Researcher: The target is a carrier domain-containing protein from Weeksellaceae, and the binder is a nanobody.

Target: MSVNEFIKNFQSQLENTDTAIEPETAYSKESYWDSLTAMVIKVMIEDEYGVDIEPEQITAFKDINELYSFIVEKKQ

Starting design: QLQLVESGGGLVQAGGSLRLSCTASGSTYLMGWFRQGPGKEREFVASILMEGGRLYYADSVKGRFTISRDNAKNTLYLQMNSLKSEDTAVYYCAAVSLRNRGGRHHHWGKGTRVTVSS

Predicted complex (target, then binder):
């Protein structure tokens, strides 16, 4: 389980799968982020990582690193 | 192009009920309801995964709203009971469809207005 694998999974949920995503990307500030995108990401996280996280929580994280760290901690 | 057509909005007194409908013109992966109240950002209300039927609800509507679907009619419903003034919003149907090469198409309806009066 790696942040690079998480980034690939995250990118695959977006309308433009070539969107640049890095560990420090503040995704919730980007033009592609809205409440529907948050739901799509929630579904991916449940399916790929088995973690139940609300769309509002996903939106509130600072960046990919913070979201991924939360997911890793929850899986333990 | 996938089209989403909402209906069922209107004026209702607090404590009342409304049922919203959304008909999709094609296959979807995820469908849901979102709403935008006066001066607020659009927020999640409820959604359903089309395969398996897993349901999601915002905490603010749990126990009052029920999302359901009729696969034969390709139609999504939102039953809204015990309506409150804070439920006043434009309600949008939204859907996600899968692309052939990965990624997602996002689709939004035009919205249907719900006004809850006291």
């Amino acid at each position: 389980m790696s942040v690079n694998e998480f980034i690939k999974n995250f990118q695959s949920q977006l309308e433009n799968t070539d969107t640049a995503i890095e560990p420090e990307t503040a995704y919730s500030k980007e033009s592609y982020w809205d409440s529907l995108t948050a739901m799509v990401i929630k579904v991916m996280i449940e399916d790929e990582y088995g973690v139940d996280i609300e769309p509002e929580q996903i939106t509130a994280f600072k960046d990919i690193n913070e979201l991924y760290s939360f997911i890793v901690e929850k899986k333990q | 192009q996938l089209q989403l057509v909402e209906s069922g909005g209107g004026l209702v007194q607090a404590g009342g009920s409304l049922r919203l409908s959304c008909t999709a013109s094609g296959s979807t992966y995820l469908m849901g309801w979102f709403r935008q109240g006066p001066g607020k950002e659009r927020e999640f209300v409820a959604s359903i995964l089309m395969e398996g039927g897993r349901l999601y609800y915002a905490d603010s509507v749990k126990g009052r709203f029920t999302i359901s679907r009729d696969n034969a009619k390709n139609t999504l419903y939102l039953q809204m009971n015990s309506l409150k003034s804070e439920d006043t919003a434009v309600y949008y149907c939204a859907a996600v469809s899968l692309r052939n090469r990965g990624g997602r198409h996002h689709h939004w309806g035009k919205g249907t207005r719900v006004t809850v009066s006291s």

How does the design sit?

Modeller: The structures and binding effects here all come from computation, not measurement. Numbering is sequential along each chain, not by an antibody scheme.

The nanobody covers a largely hydrophobic target helix. Its Phe34, Ala94, Val96 and Trp108 surround target Leu36, while its Phe44, Leu49 and Tyr56 cover target Met39 and Val43. Binder Arg54 forms salt bridges with target Glu46 and Asp47. The binder's CDR3 loop, including His106, hydrogen-bonds along target Ser12 to Glu15.

Researcher: Taking that as the working design, what does His105Val do?

Modeller: Predicted binding is essentially unchanged. Either side chain at this CDR3 position only grazes target Glu15, so the edit is not kept.

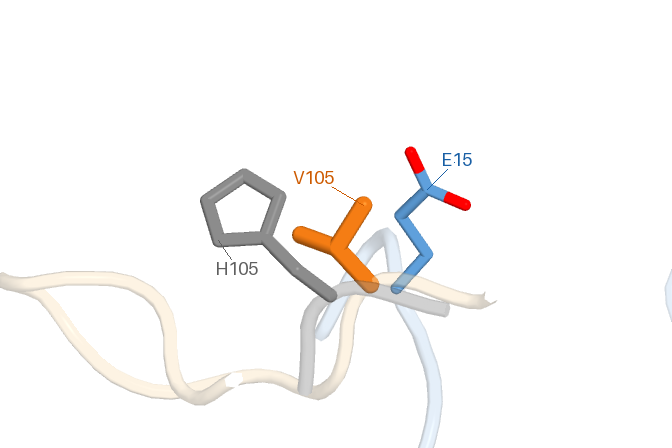
His105Val beside target Glu15, with the old side chain gray, the new one orange and the target blue. Only one of the repeated predictions is pictured each time, with dashes for its possible hydrogen bonds; the description keeps to bonds found in a majority of the models.

Researcher: What about Tyr29Phe/Tyr56Asp/His106Arg?

Modeller: The modelled interface deteriorates sharply. Binder Tyr56 lies against target Met39, Lys42, Val43 and Glu46, hydrogen-bonding to the last. Aspartate offers only Met39 packing and a Lys42 salt bridge. Phe29 has no stable contact, Arg106 keeps much of histidine's footprint, and binder Arg104 loses its backbone bond to target Leu14. The missing ring at 56 is a plausible cause, but is not isolated.

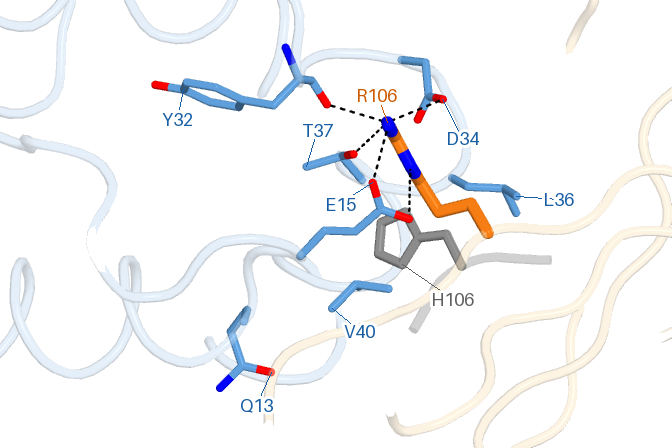
His106Arg among target Glu15, Asp34, Leu36 and Thr37.

Researcher: And Ser47Arg?

Modeller: It scores level with the working design. At the edge of CDR2, serine hardly reaches target Met39, whereas arginine rests on it and pairs with target Glu46. However, binder Tyr56 gives up target Val43 and Glu46 for Pro55, so gains and losses may cancel.

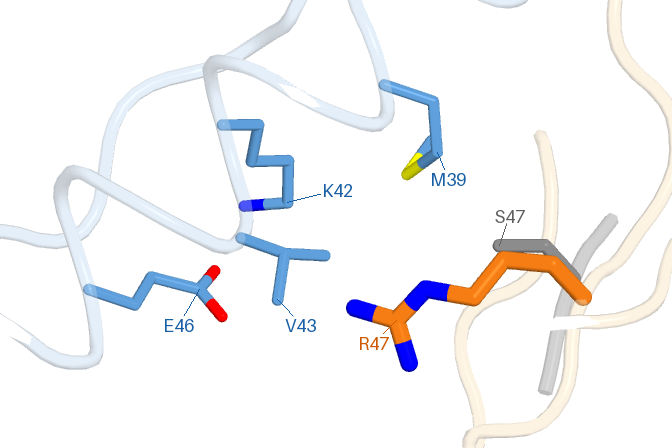
Ser47Arg with target Met39, Lys42, Val43 and Glu46.

Researcher: How does His106Glu fare?

Modeller: It is predicted to diminish binding. The backbone hydrogen bond to target Glu15 and the Leu36 contact survive, and a bond to Thr37 appears. But the new carboxylate sits near target Glu15 and Asp34, where like charges probably repel.

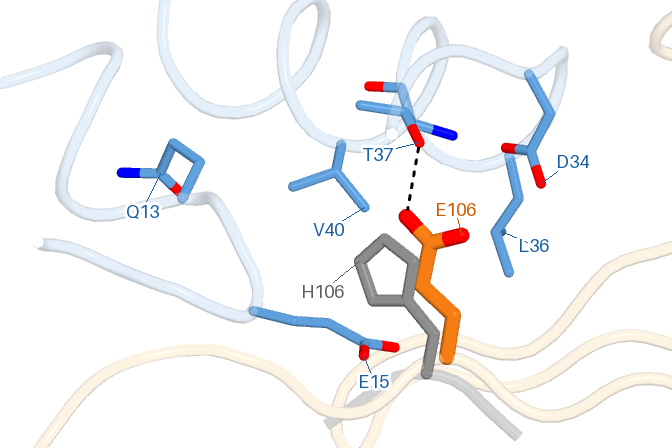
His106Glu with target Glu15, Asp34, Leu36 and Thr37.

Researcher: What happens with Tyr56Gln/Gly102Gln/His106Asn?

Modeller: This candidate comes out behind in the prediction. Gln56 hydrogen-bonds to target Lys42 but lacks tyrosine's contacts with Val43 and Glu46. Asn106 lets go of target Thr37, Gln102 stays peripheral, and binder Arg104 again loses its bond to target Leu14. The cost could come from either region.

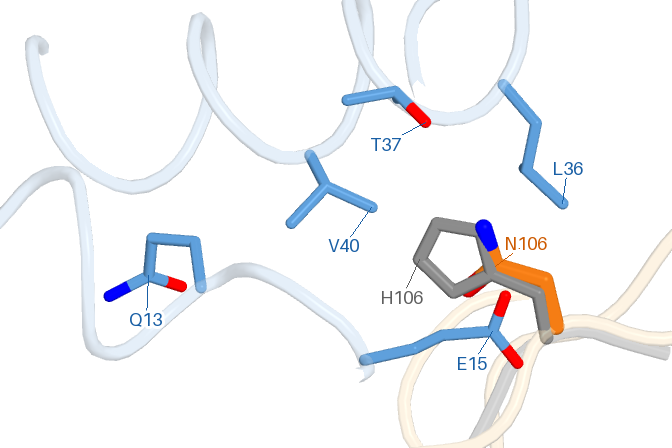
His106Asn near target Glu15, Leu36 and Thr37.

Researcher: And Gly103Leu?

Modeller: The prediction hardly moves. Glycine's backbone bond to target Ser12 disappears, as do the bonds from binder Arg99 and Arg104 to target Glu15 and Leu14. Binder Val96 leaves target Val40, while binder Phe44 gains target Pro55. The contacts don't explain why this costs so little.

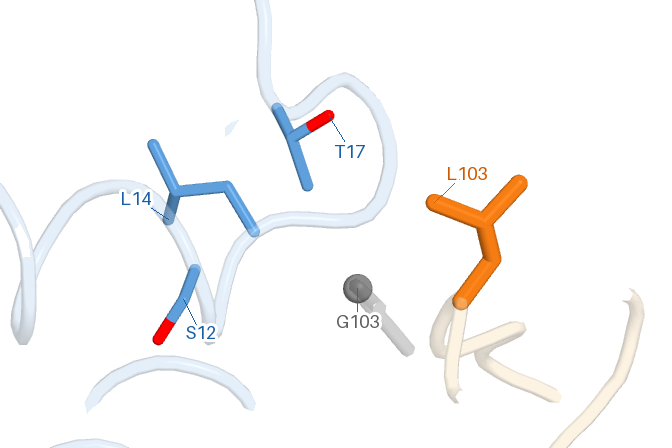
Gly103Leu beside target Ser12, Leu14 and Thr17.

Researcher: What does Arg101Asn do?

Modeller: Predicted binding stays about the same. Neither residue holds a lasting contact with the target from this CDR3 position.

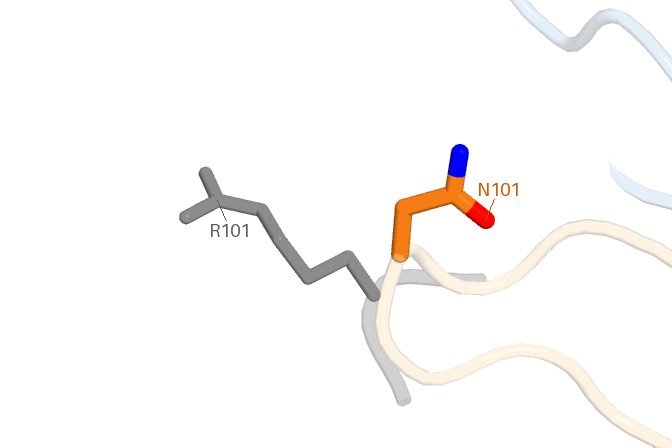
Arg101Asn, with no target residue near enough to draw.

Researcher: How about Leu30Ile/Gly102Ser/Gly103Ala?

Modeller: It scores far below the working design. Ile30, in CDR1, gains packing against target Met39 and Val43, but Ala103 loses the backbone bond to target Ser12. Binder Tyr56 loses its target Met39 contact and Glu46 hydrogen bond, and binder Glu43 approaches the like-charged target Glu56. Replacing flexible glycines or adding a beta-branched residue may shift the fit, though no single edit can be blamed.

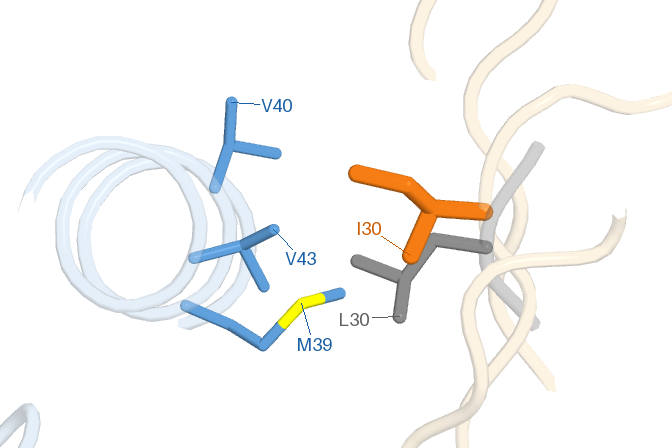
Leu30Ile with target Met39, Val40 and Val43.

Researcher: And Ser47Gln/Tyr56Ala/His106Leu?

Modeller: Predicted binding is greatly reduced. The candidate cannot be placed reliably on the target, so its contacts are unknown. Removing both Tyr56 and His106 plausibly weakens separate parts of the binder's grip at once.

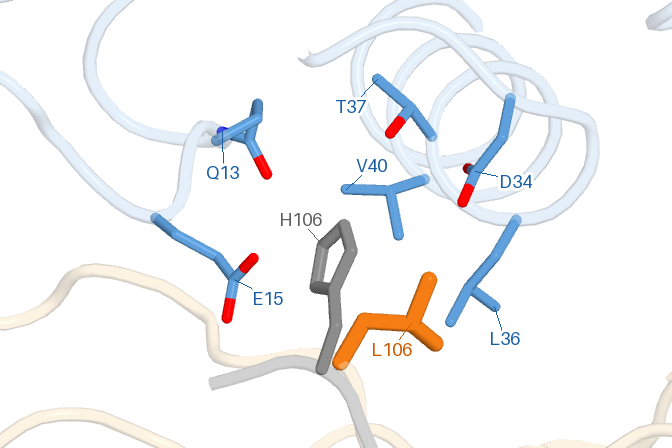
His106Leu, overlaid on the earlier design's pose, near target Glu15, Asp34, Leu36 and Thr37.

Researcher: What does Leu30Phe do?

Modeller: The modelled interface improves, and this becomes the working design. Leucine only brushes target Met39 and Val40, while phenylalanine settles against Leu36, Met39 and Val43. The larger ring probably covers the hydrophobic helix more fully, outweighing binder Val96's lost contact with target Val40.

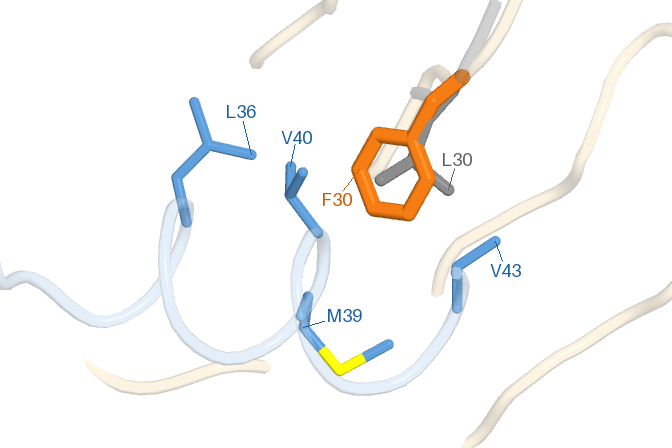
Leu30Phe with target Leu36, Met39, Val40 and Val43.

Researcher: And Tyr29Trp?

Modeller: It is predicted to boost binding and joins Phe30 in the working design. Tyrosine skims target Gln13 and Val40, whereas tryptophan lies against Val40 and Val43. Its broad indole seems better able to bury those nonpolar side chains.

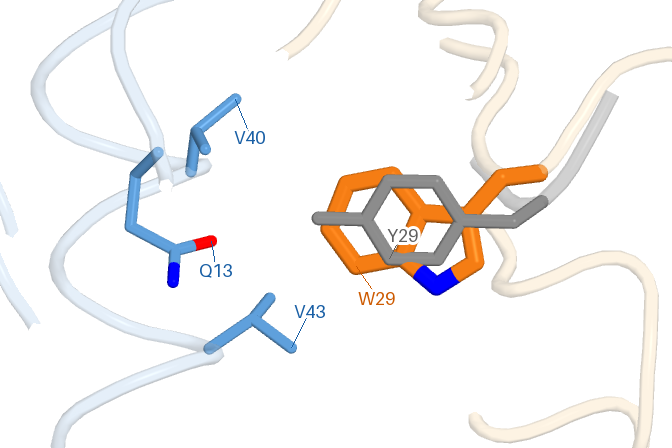
Tyr29Trp with target Gln13, Val40 and Val43.

Researcher: What about Phe30Leu/His105Val/His106Ser?

Modeller: That candidate scores below the working design and is dropped. Leu30 surrenders the ring's packing on target Leu36 and Met39. Ser106 loses histidine's hold on target Glu15 and Thr37 and scarcely reaches Leu36. New contacts to Glu15 from binder Val105 and the Arg104 backbone apparently cannot compensate.

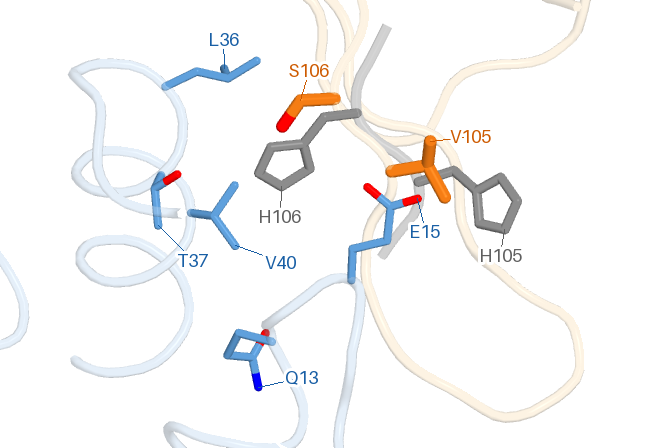
His105Val/His106Ser near target Glu15, Leu36 and Thr37.

Researcher: How does His105Arg fare?

Modeller: It ties in the prediction and is not kept. Despite its complementary charge, arginine makes only glancing contact with target Glu15, as histidine does.

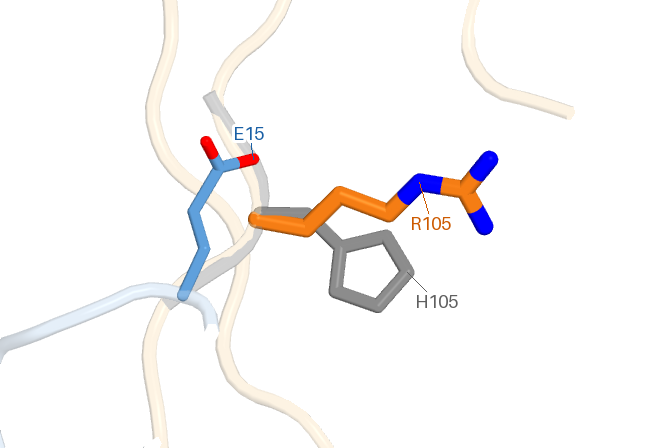
His105Arg beside target Glu15.

Researcher: And Arg99Thr/His105Arg/His106Lys?

Modeller: It comes out ahead in the prediction, and all three edits enter the working design. Lys106 leaves target Glu15, keeps Leu36, forms a salt bridge with Asp34, and hydrogen-bonds to Thr37 and the Tyr32 backbone. Thr99 loses arginine's bond to the target Glu15 backbone, but binder Arg104 gains one, and Arg105 now forms a salt bridge with Glu15.

Since His105Arg alone is neutral, its pairing seems to depend on the accompanying edits. Matching both target acids may explain the gain, but the credit belongs to the combination.

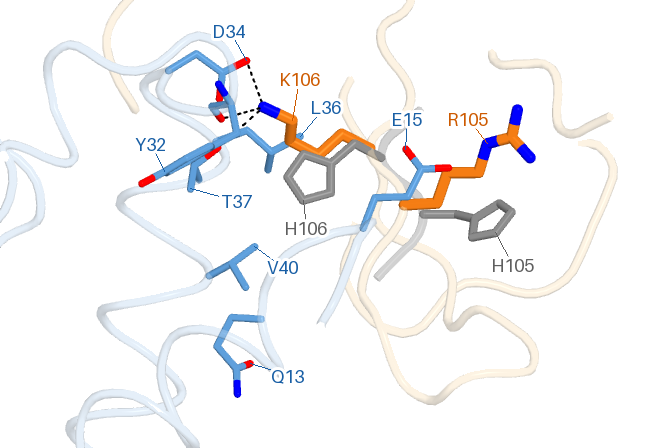
His105Arg/His106Lys with target Glu15, Tyr32, Asp34 and Thr37.

Researcher: What does Tyr56Phe do?

Modeller: Predicted binding holds steady, so tyrosine stays. Phenylalanine loses target Glu46 but still covers Met39, Lys42 and Val43, suggesting that the ring matters more than the hydroxyl.

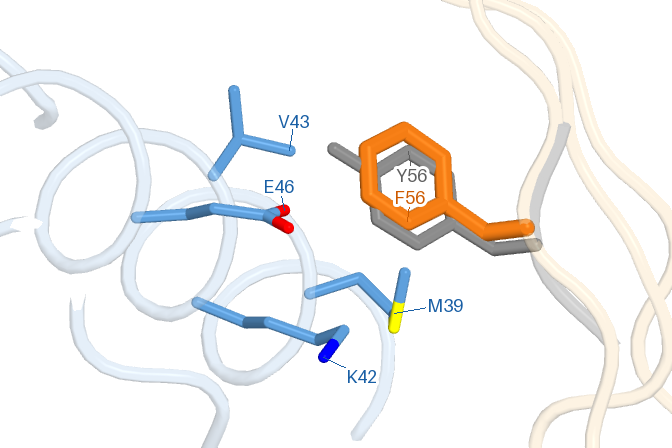
Tyr56Phe with target Met39, Lys42, Val43 and Glu46.

Researcher: And Arg54Lys?

Modeller: It scores about even, and arginine stays. Lysine at this CDR2 position keeps the salt bridge to target Glu46 but not to Asp47, so the latter appears dispensable.

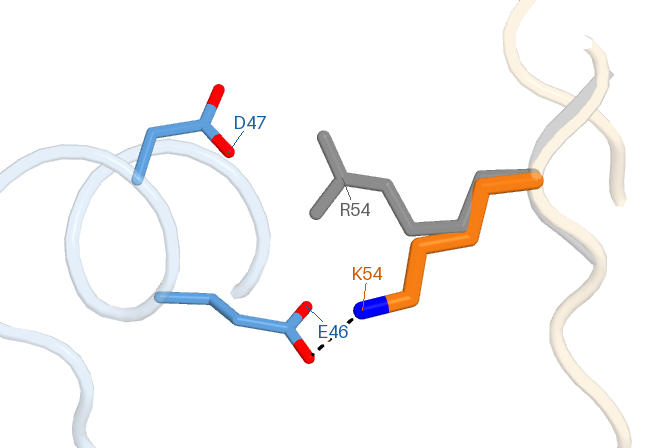
Arg54Lys beside target Glu46 and Asp47.

Researcher: Which design is best overall?

Modeller: The one carrying Tyr29Trp/Leu30Phe/Arg99Thr/His105Arg/His106Lys. It scores far above the start, with a confidently predicted interface.

Final design: QLQLVESGGGLVQAGGSLRLSCTASGSTWFMGWFRQGPGKEREFVASILMEGGRLYYADSVKGRFTISRDNAKNTLYLQMNSLKSEDTAVYYCAAVSLTNRGGRRKHWGKGTRVTVSS

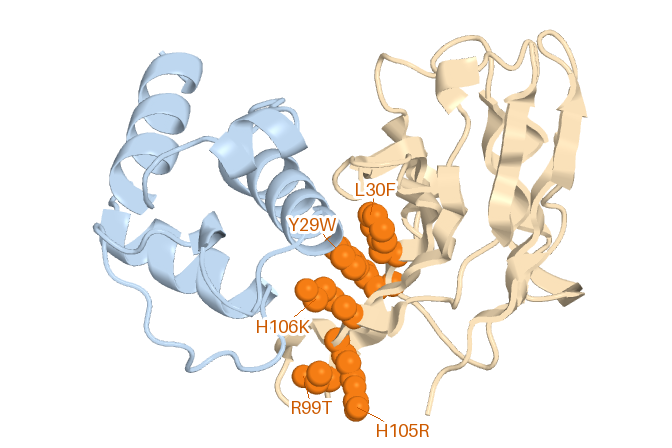
The final complex, with the target pale blue, the binder pale orange and side chains that differ from the start as orange spheres.

Researcher: So what does this target want from a binder?

Modeller: The predictions favor broad aromatic cover over target Leu36, Met39, Val40 and Val43. Binder Trp29 and Phe30 each help as single edits, and either tyrosine or phenylalanine serves at 56. Binder Phe34, Phe44 and Trp108 also line this patch, though no candidate varies them.

Around it, they favor positive side chains that reach the target's acids: arginine or lysine at 54 for Glu46, and Arg105 with Lys106, alongside Thr99, for Glu15 and Asp34. Adding a salt bridge is not always enough, as Ser47Arg shows.

They argue against an acidic residue at binder 106. Less certainly, because those edits come in groups, they also disfavor removing the ring at 56, shrinking 106 to serine or asparagine, and combining Ile30 with replacements for the glycines at 102 and 103.